# Shaping a nanobody against a YlxR domain-containing protein

Our target is a YlxR domain-containing protein from Bacillota, possibly a single domain of it. The site we are looking at brings together its C-terminal end and several loop, helix and strand residues from earlier in the chain.

Here is the target: MKEKPLRLDCVNNIRKEKDSLLRIVLTPSGTVEVDPTGKMNGRGAYLTPDTQTLEKAIKTKRLEKTLGVVIDEKVYQKIRRYLVD

And here is the starting nanobody: DVQLVESGGGLVNPGGSLRLSCAASGRTFSTYLMGWFRQAPGKEREFVVAISSRGKTLDAVSLEGRFTISRDNAKNTVYLQINSLRPEDTAVYYCASTDRRRKFLTPVPEQYAYWGQGTLVTVSS

Predicted structure:
């Protein structure tokens, strides 16, 4: 049995299987990118990829606080493209 | 066993249209996401489009909206409508699905757990 790695959903403050979370990365060049691979270089933050969580992240600024950077609205729009709902 | 079977490939003229089908059998009804990929000769497998169980789609930006995915849940079948075919669309087209743990639309082929054998689309030059 393979152990399933867990990561913190920084918006809902709950640990979930990494494969169920979407990674957002602050790259070494200072850009914020959506990372569906989970392998991009940089500081990562994870969230549950649904509309309720994304709206909470926007309202509370949890992704910005976790990554230590201001996040452009275009990045939030890009995240929306990956959500299944 | 989880099986995906593509059909509908063939030889078409430039500017034509083609509809591919992907029938799922076994346990694929438990997965969230279905996608289409393609592989041209000598190239790596390329993401085309994906669809969630709720019908939301993620398209490859470079394909200019010529590729439309749809899903018939009653038949456990996913379709790919290809319009305005060009010679560069010649490839083997693969249907794929994630397992049920994947919760976002993804263009990453390594995140798809189940794959069909592919169907060849040839666009004459």
């Amino acid at each position: 049995m393979k152990e399933k790695p867990l990561r913190l959903d920084c918006v809902n403050n709950i640990r979930k299987e990494k494969d169920s979370l979407l990674r957002i990365v602050l790259t070494p060049s200072g850009t914020v990118e959506v990372d569906p691979t989970g392998k991009m270089n940089g500081r990562g933050a994870y969230l549950t990829p649904d509309t309720q969580t994304l709206e909470k992240a926007i309202k509370t600024k949890r992704l910005e606080k976790t990554l230590g950077v201001v996040i452009d609205e275009k990045v939030y729009q890009k995240i929306r493209r990956y959500l299944v709902d | 066993d989880v099986q995906l079977v593509e059909s509908g490939g063939g030889l078409v003229n430039p500017g034509g249209s083609l509809r591919l089908s992907c029938a799922a059998s076994g346990r694929t009804f438990s997965t969230y996401l279905m996608g289409w990929f393609r592989q041209a000769p000598g190239k790596e497998r390329e993401f085309v489009v994906a669809i969630s169980s709720r019908g939301k789609t993620l398209d490859a930006v470079s394909l200019e909206g010529r590729f439309t995915i749809s899903r018939d849940n009653a038949k456990n079948t996913v379709y790919l409508q290809i319009n305005s075919l060009r010679p560069e669309d010649t490839a083997v087209y693969y249907c794929a699905s994630t397992d049920r743990r994947r919760k976002f639309l993804t263009p990453v082929p390594e995140q798809y757990a189940y794959w069909g054998q592919g169907t060849l689309v040839t666009v004459s030059s």

Every structure and binding outcome you will meet is computed rather than measured. Numbering runs sequentially along each chain and follows no antibody scheme.

At the outset, the binder's CDR2 lies against target residues R80 to D85, with CDR1 touching V84. CDR3 reaches target D19 to L22, P36, T37, P49 and Y82. Each candidate is built on the current lead and compared with it, beginning with this starting design.

## Beside target S20 and V84

We begin with K103P in CDR3, which has a roughly neutral influence on predicted binding. Proline rests against target S20 just as lysine does. Elsewhere, binder R54 leaves target D85 and binder R102 loses its hydrogen bond to target D19, while binder R101 moves away from the like-charged target K4. These shifts may offset one another, and we keep the starting design.

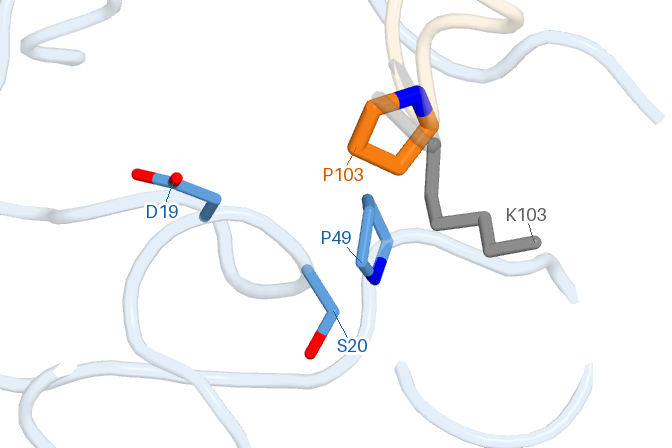
K103P near target D19, S20 and P49, with the old side chain in gray, the new one in orange and target residues in blue. Throughout, dashed lines are the polar contacts of just the one model drawn; the text counts only contacts that most of the models share.

Should the binder carry L33I, its affinity is predicted to rise, so this becomes the current lead. Both side chains touch target V84 from CDR1. Isoleucine branches closer to the backbone and may fit differently, but the contacts do not explain the gain.

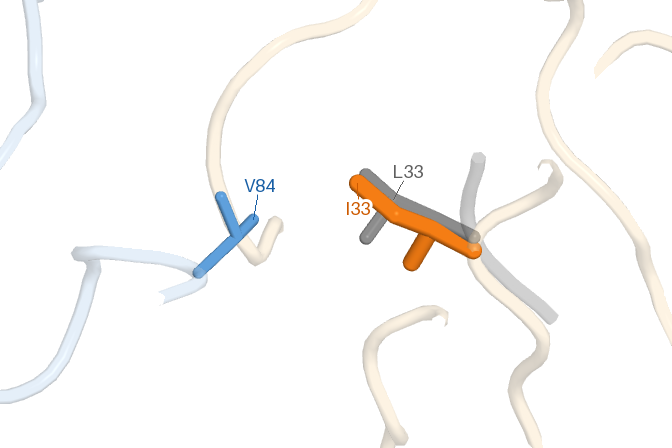
L33I beside target V84.

## The target's tail and the patch around Y82

For R54K + K56W, the computed result is a large loss relative to the current lead. In the lead, binder R54 meets target D85, while K56 lies against target L83 and V84 and hydrogen-bonds to the backbone of R80 and L83. The candidate cannot be placed reliably. A bulky tryptophan probably struggles to reproduce those bonds, though we cannot separate the two substitutions.

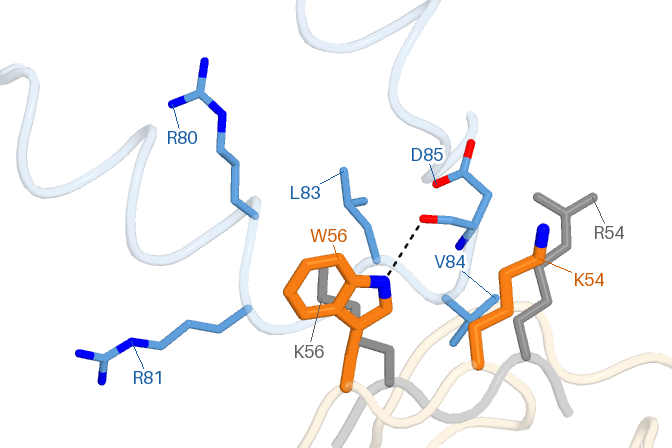
R54K + K56W with target R80, R81 and L83 to D85.

In CDR3, F104G + L105I strongly disfavors predicted binding. Binder F104 normally nestles among target L21, L22, P36, P49 and Y82, and binder L105 leans on Y82 and shares a backbone hydrogen bond with it. No dependable complex emerges for the candidate. Glycine presumably leaves that hydrophobic patch unfilled, and isoleucine may also disturb the backbone pairing.

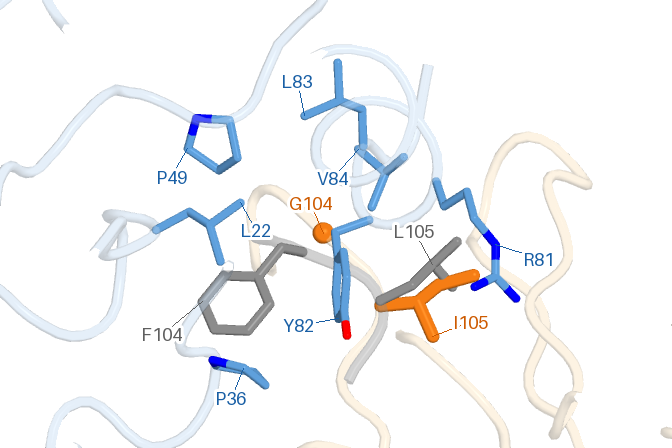
F104G + L105I laid onto the earlier design's pose, near target L22, P36, P49 and Y82.

Should the binder carry R101D + F104E, its expected affinity falls sharply. In the current lead, binder R101 sits near target K4 and forms a salt bridge with target D19. The candidate's position is uncertain, but we can suspect two problems: aspartate could repel D19, and glutamate would bring a charge into the phenylalanine's nonpolar surroundings.

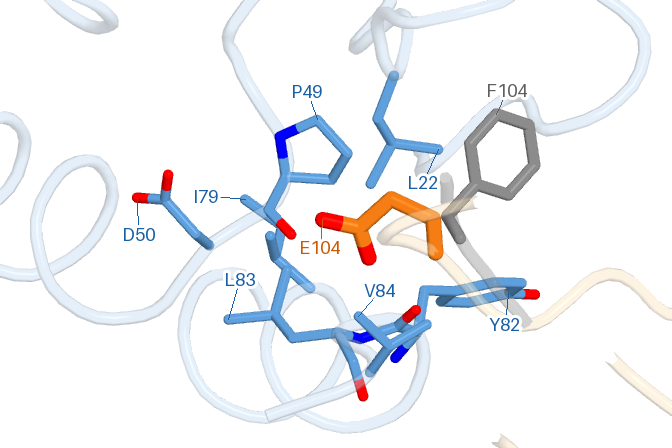
F104E laid onto the earlier design's pose, near target L22, P49, D50 and Y82.

When we examine K56R + T57S, the result is a predicted gain, and both substitutions join the current lead. Arginine keeps lysine's hydrogen bonds to the backbone of target R80 and L83, adds one to D85, and lies against V84 and D85. Binder position 57 gives up a faint contact with target R81, and binder R54 leaves D85. Arginine's broad set of hydrogen-bond donors plausibly suits this exposed backbone, although serine may contribute too.

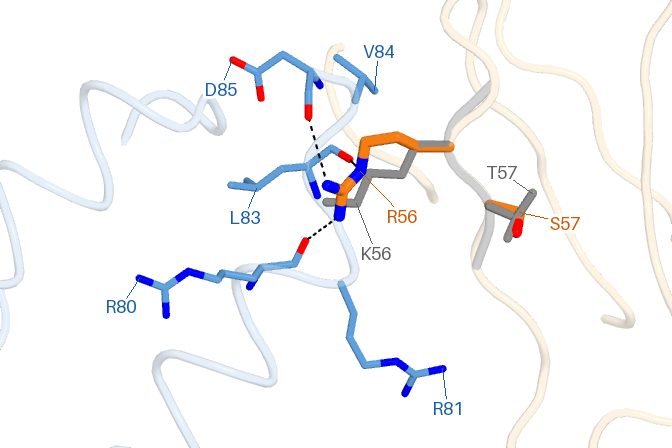
K56R + T57S with target R80, R81 and L83 to D85.

## Around target D19 and P36

R102K + T106R heavily disfavors binding in the prediction. Binder R102 holds target D19 through a salt bridge and a hydrogen bond to its backbone, while binder T106 only grazes target P36. With no trustworthy arrangement for the candidate, we can only infer that lysine fits poorly or that a long arginine crowds the space by P36.

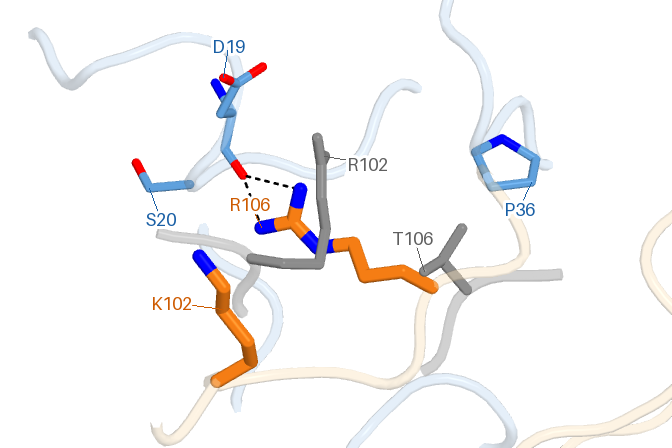
R102K + T106R near target D19, S20 and P36.

Give the binder R102F + Q111H, and its predicted affinity rises, making this the current lead. Phenylalanine still touches target D19, without the salt bridge or hydrogen bond. Histidine merely brushes target P36, where glutamine bonds to the backbone, and binder R54 returns to target D85. The contacts do not readily explain this gain, but they show that those polar bonds are dispensable here.

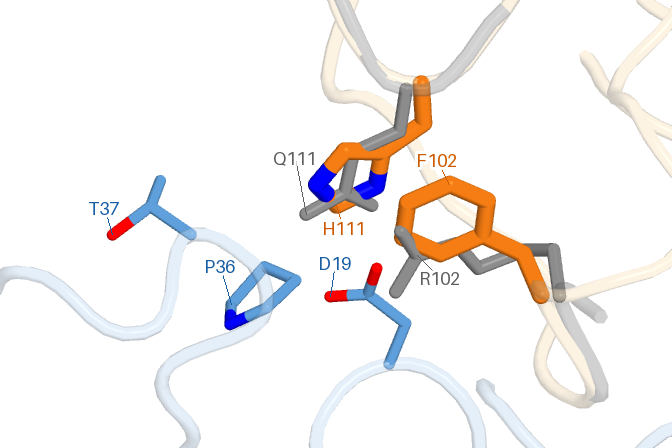
R102F + Q111H near target D19, P36 and T37.

## Along target R81 and Y82

For L58H + F104L, modelled binding shows a large loss against the current lead. Binder L58 ordinarily covers target R81 and Y82, and the candidate finds no convincing placement. Histidine is more polar than the leucine it replaces, and leucine at 104 lacks the flat aromatic ring. Either could loosen the packing around Y82.

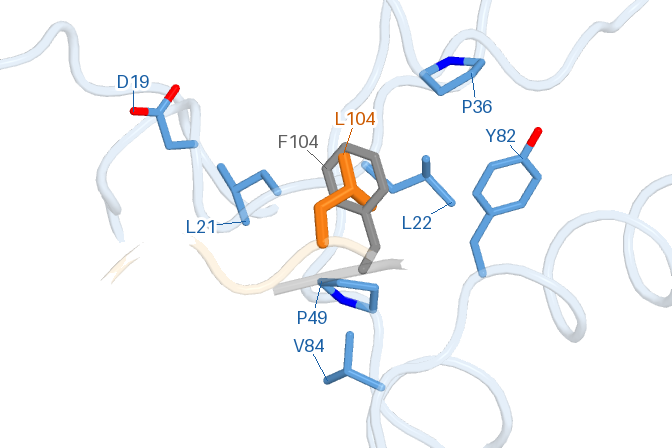
F104L among target L21, L22, P36, P49 and Y82.

Next door in CDR2, D59Q has an essentially neutral influence on predicted binding. Aspartate makes a salt bridge and a backbone hydrogen bond with target R81, whereas glutamine makes no lasting contact. Perhaps the pairing is worth little because water competes for both charges. The current lead keeps D59.

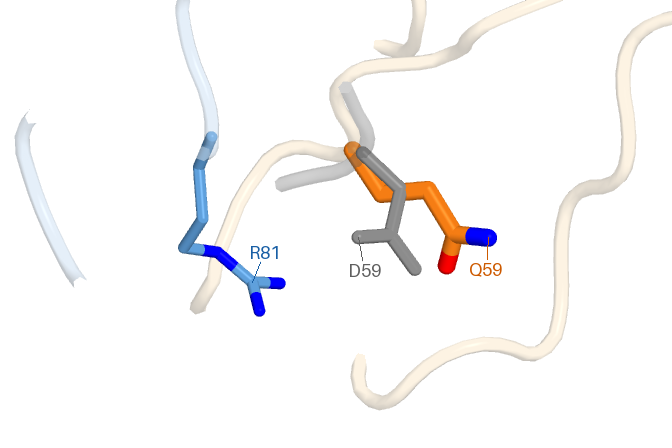
D59Q beside target R81.

## Across the CDR3 face

Should the binder carry R101P + H111Y, its computed affinity drops steeply. Binder R101 touches target K4 and bridges to D19, and binder H111 skims target P36. We have no reliable view of the new contacts. Proline could constrain the loop, or the larger tyrosine could fit badly near P36, and this pair alone cannot tell us which.

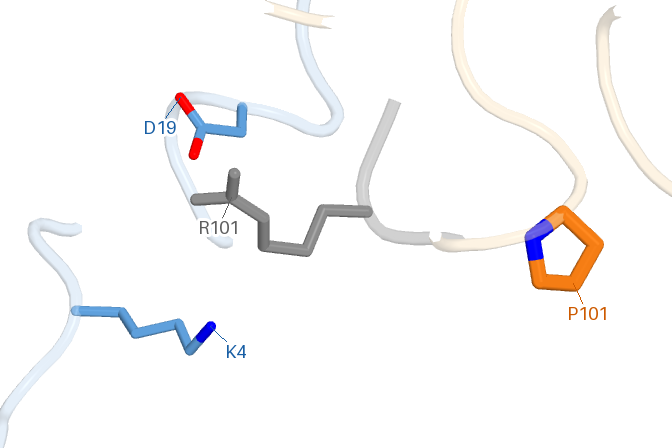
R101P laid onto the earlier design's pose, near target K4 and D19.

Turning to F104Y + P107A, we find a large predicted loss, with the binding geometry unresolved. Tyrosine adds a hydroxyl to a ring that sits in largely nonpolar surroundings. Alanine removes the binder proline that rests on target P36 and Y82. A buried polar group, a looser loop, or both could be responsible.

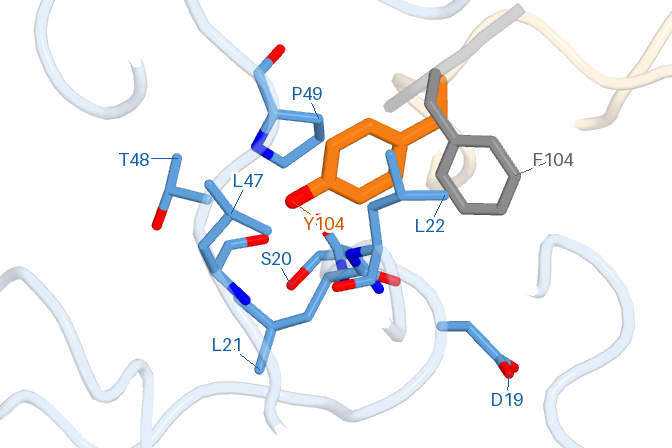
F104Y laid onto the earlier design's pose, near target L21, L22, L47 and P49.

## Between the target's tail and its D19 region

R56V in CDR2 disfavors predicted binding. Valine still touches target V84 and D85, but arginine's hydrogen bonds to the backbone of target R80, L83 and D85 disappear. Because this substitution comes alone, it suggests that packing at this position cannot stand in for those bonds.

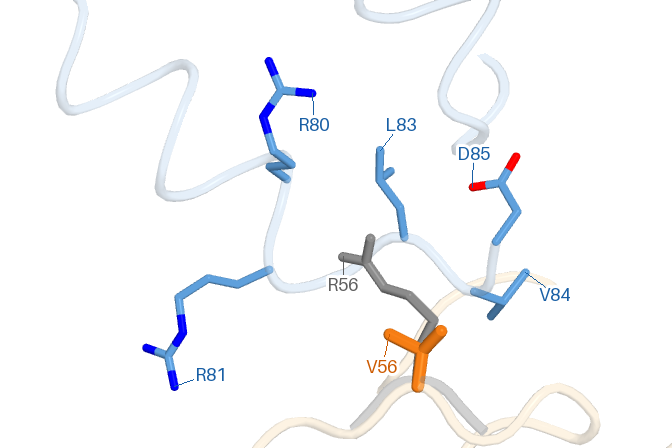
R56V with target R80, R81 and L83 to D85.

With F104T alone, expected affinity falls a long way. Threonine touches target S20, L21 and P49, but misses L22, P36 and Y82, and binder L105 loses its backbone bond to Y82. Binder R101 switches its salt bridge from target D19 to E17, binder K103 gains a backbone bond to D19, and binder R56 trades its bond to target L83 for packing. These adjustments apparently cannot make up for the missing ring.

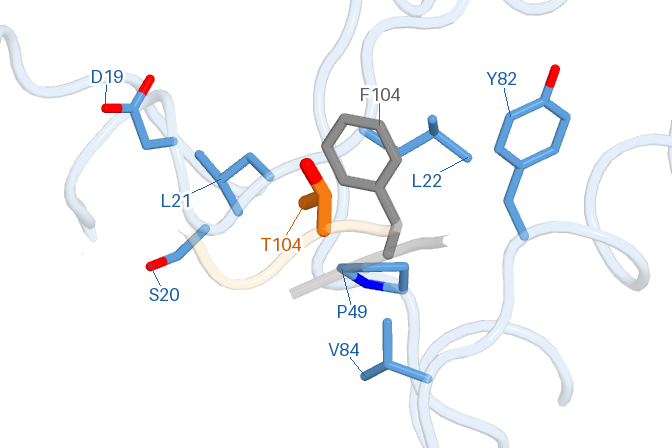
F104T among target S20, L21, L22, P49 and Y82.

For R56I, the modelled result is a loss relative to the current lead. Isoleucine retains only the contact with target V84, and binder R54 also lets go of target D85. As with valine, the likely cost is a side chain that cannot donate hydrogen bonds to the target's backbone.

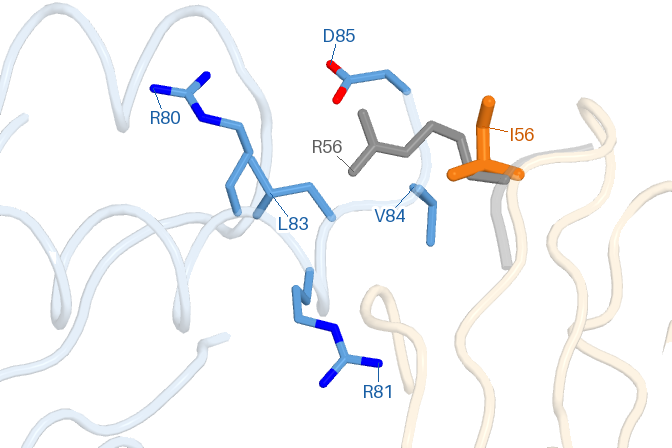
R56I with target R80, R81 and L83 to D85.

R101P + K103P within CDR3 favors predicted binding and becomes the current lead. Position 101 gives up both its salt bridge with target D19 and its closeness to the positive target K4, while P103 stays against target S20. Binder F102 leaves target D19 and F104 leaves target L21, as binder R56 gains packing against target L83.

The prolines may steady the loop or ease charge repulsion. Recall that K103P alone is neutral in the starting design, so the gain may need R101P or the intervening substitutions. The result also casts suspicion on H111Y in the earlier pairing with R101P, without proving it responsible.

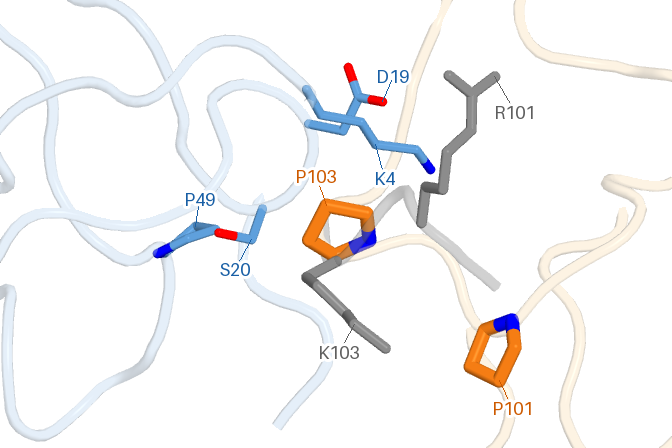
R101P + K103P near target K4, D19, S20 and P49.

## The whole interface

That candidate is our best overall, carrying L33I + K56R + T57S + R101P + R102F + K103P + Q111H. It is predicted to bind far better than the starting design, and its interface is modelled with confidence.

Here is its sequence: DVQLVESGGGLVNPGGSLRLSCAASGRTFSTYIMGWFRQAPGKEREFVVAISSRGRSLDAVSLEGRFTISRDNAKNTVYLQINSLRPEDTAVYYCASTDRPFPFLTPVPEHYAYWGQGTLVTVSS

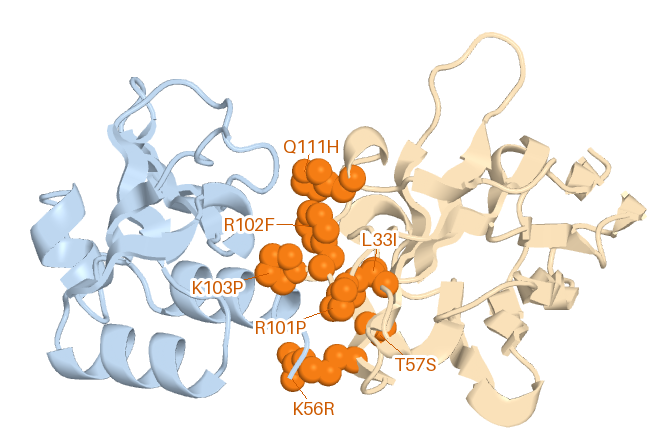
The final complex, with the target in pale blue, the binder in pale orange and side chains that differ from the start as orange spheres.

So what does this target want? The predictions favor phenylalanine at binder position 104, set among target L22, P36, P49 and Y82. Around it, binder L58, L105, P107 and V108 supply nonpolar packing, with L105 also bonding to the backbone of Y82, though none of these is tested alone. At the target's tail, they favor a long hydrogen-bond donor such as arginine at binder position 56, alongside S52 and R54, and isoleucine over leucine at 33.

Near target D19, they favor proline, phenylalanine and proline at binder positions 101 to 103 over the original positive stretch. Salt bridges there, and at binder position 59, appear optional.

They argue against branched hydrophobic residues at 56 and, above all, against replacing F104. Every candidate that does so suffers a large predicted loss, although only threonine is tested in isolation.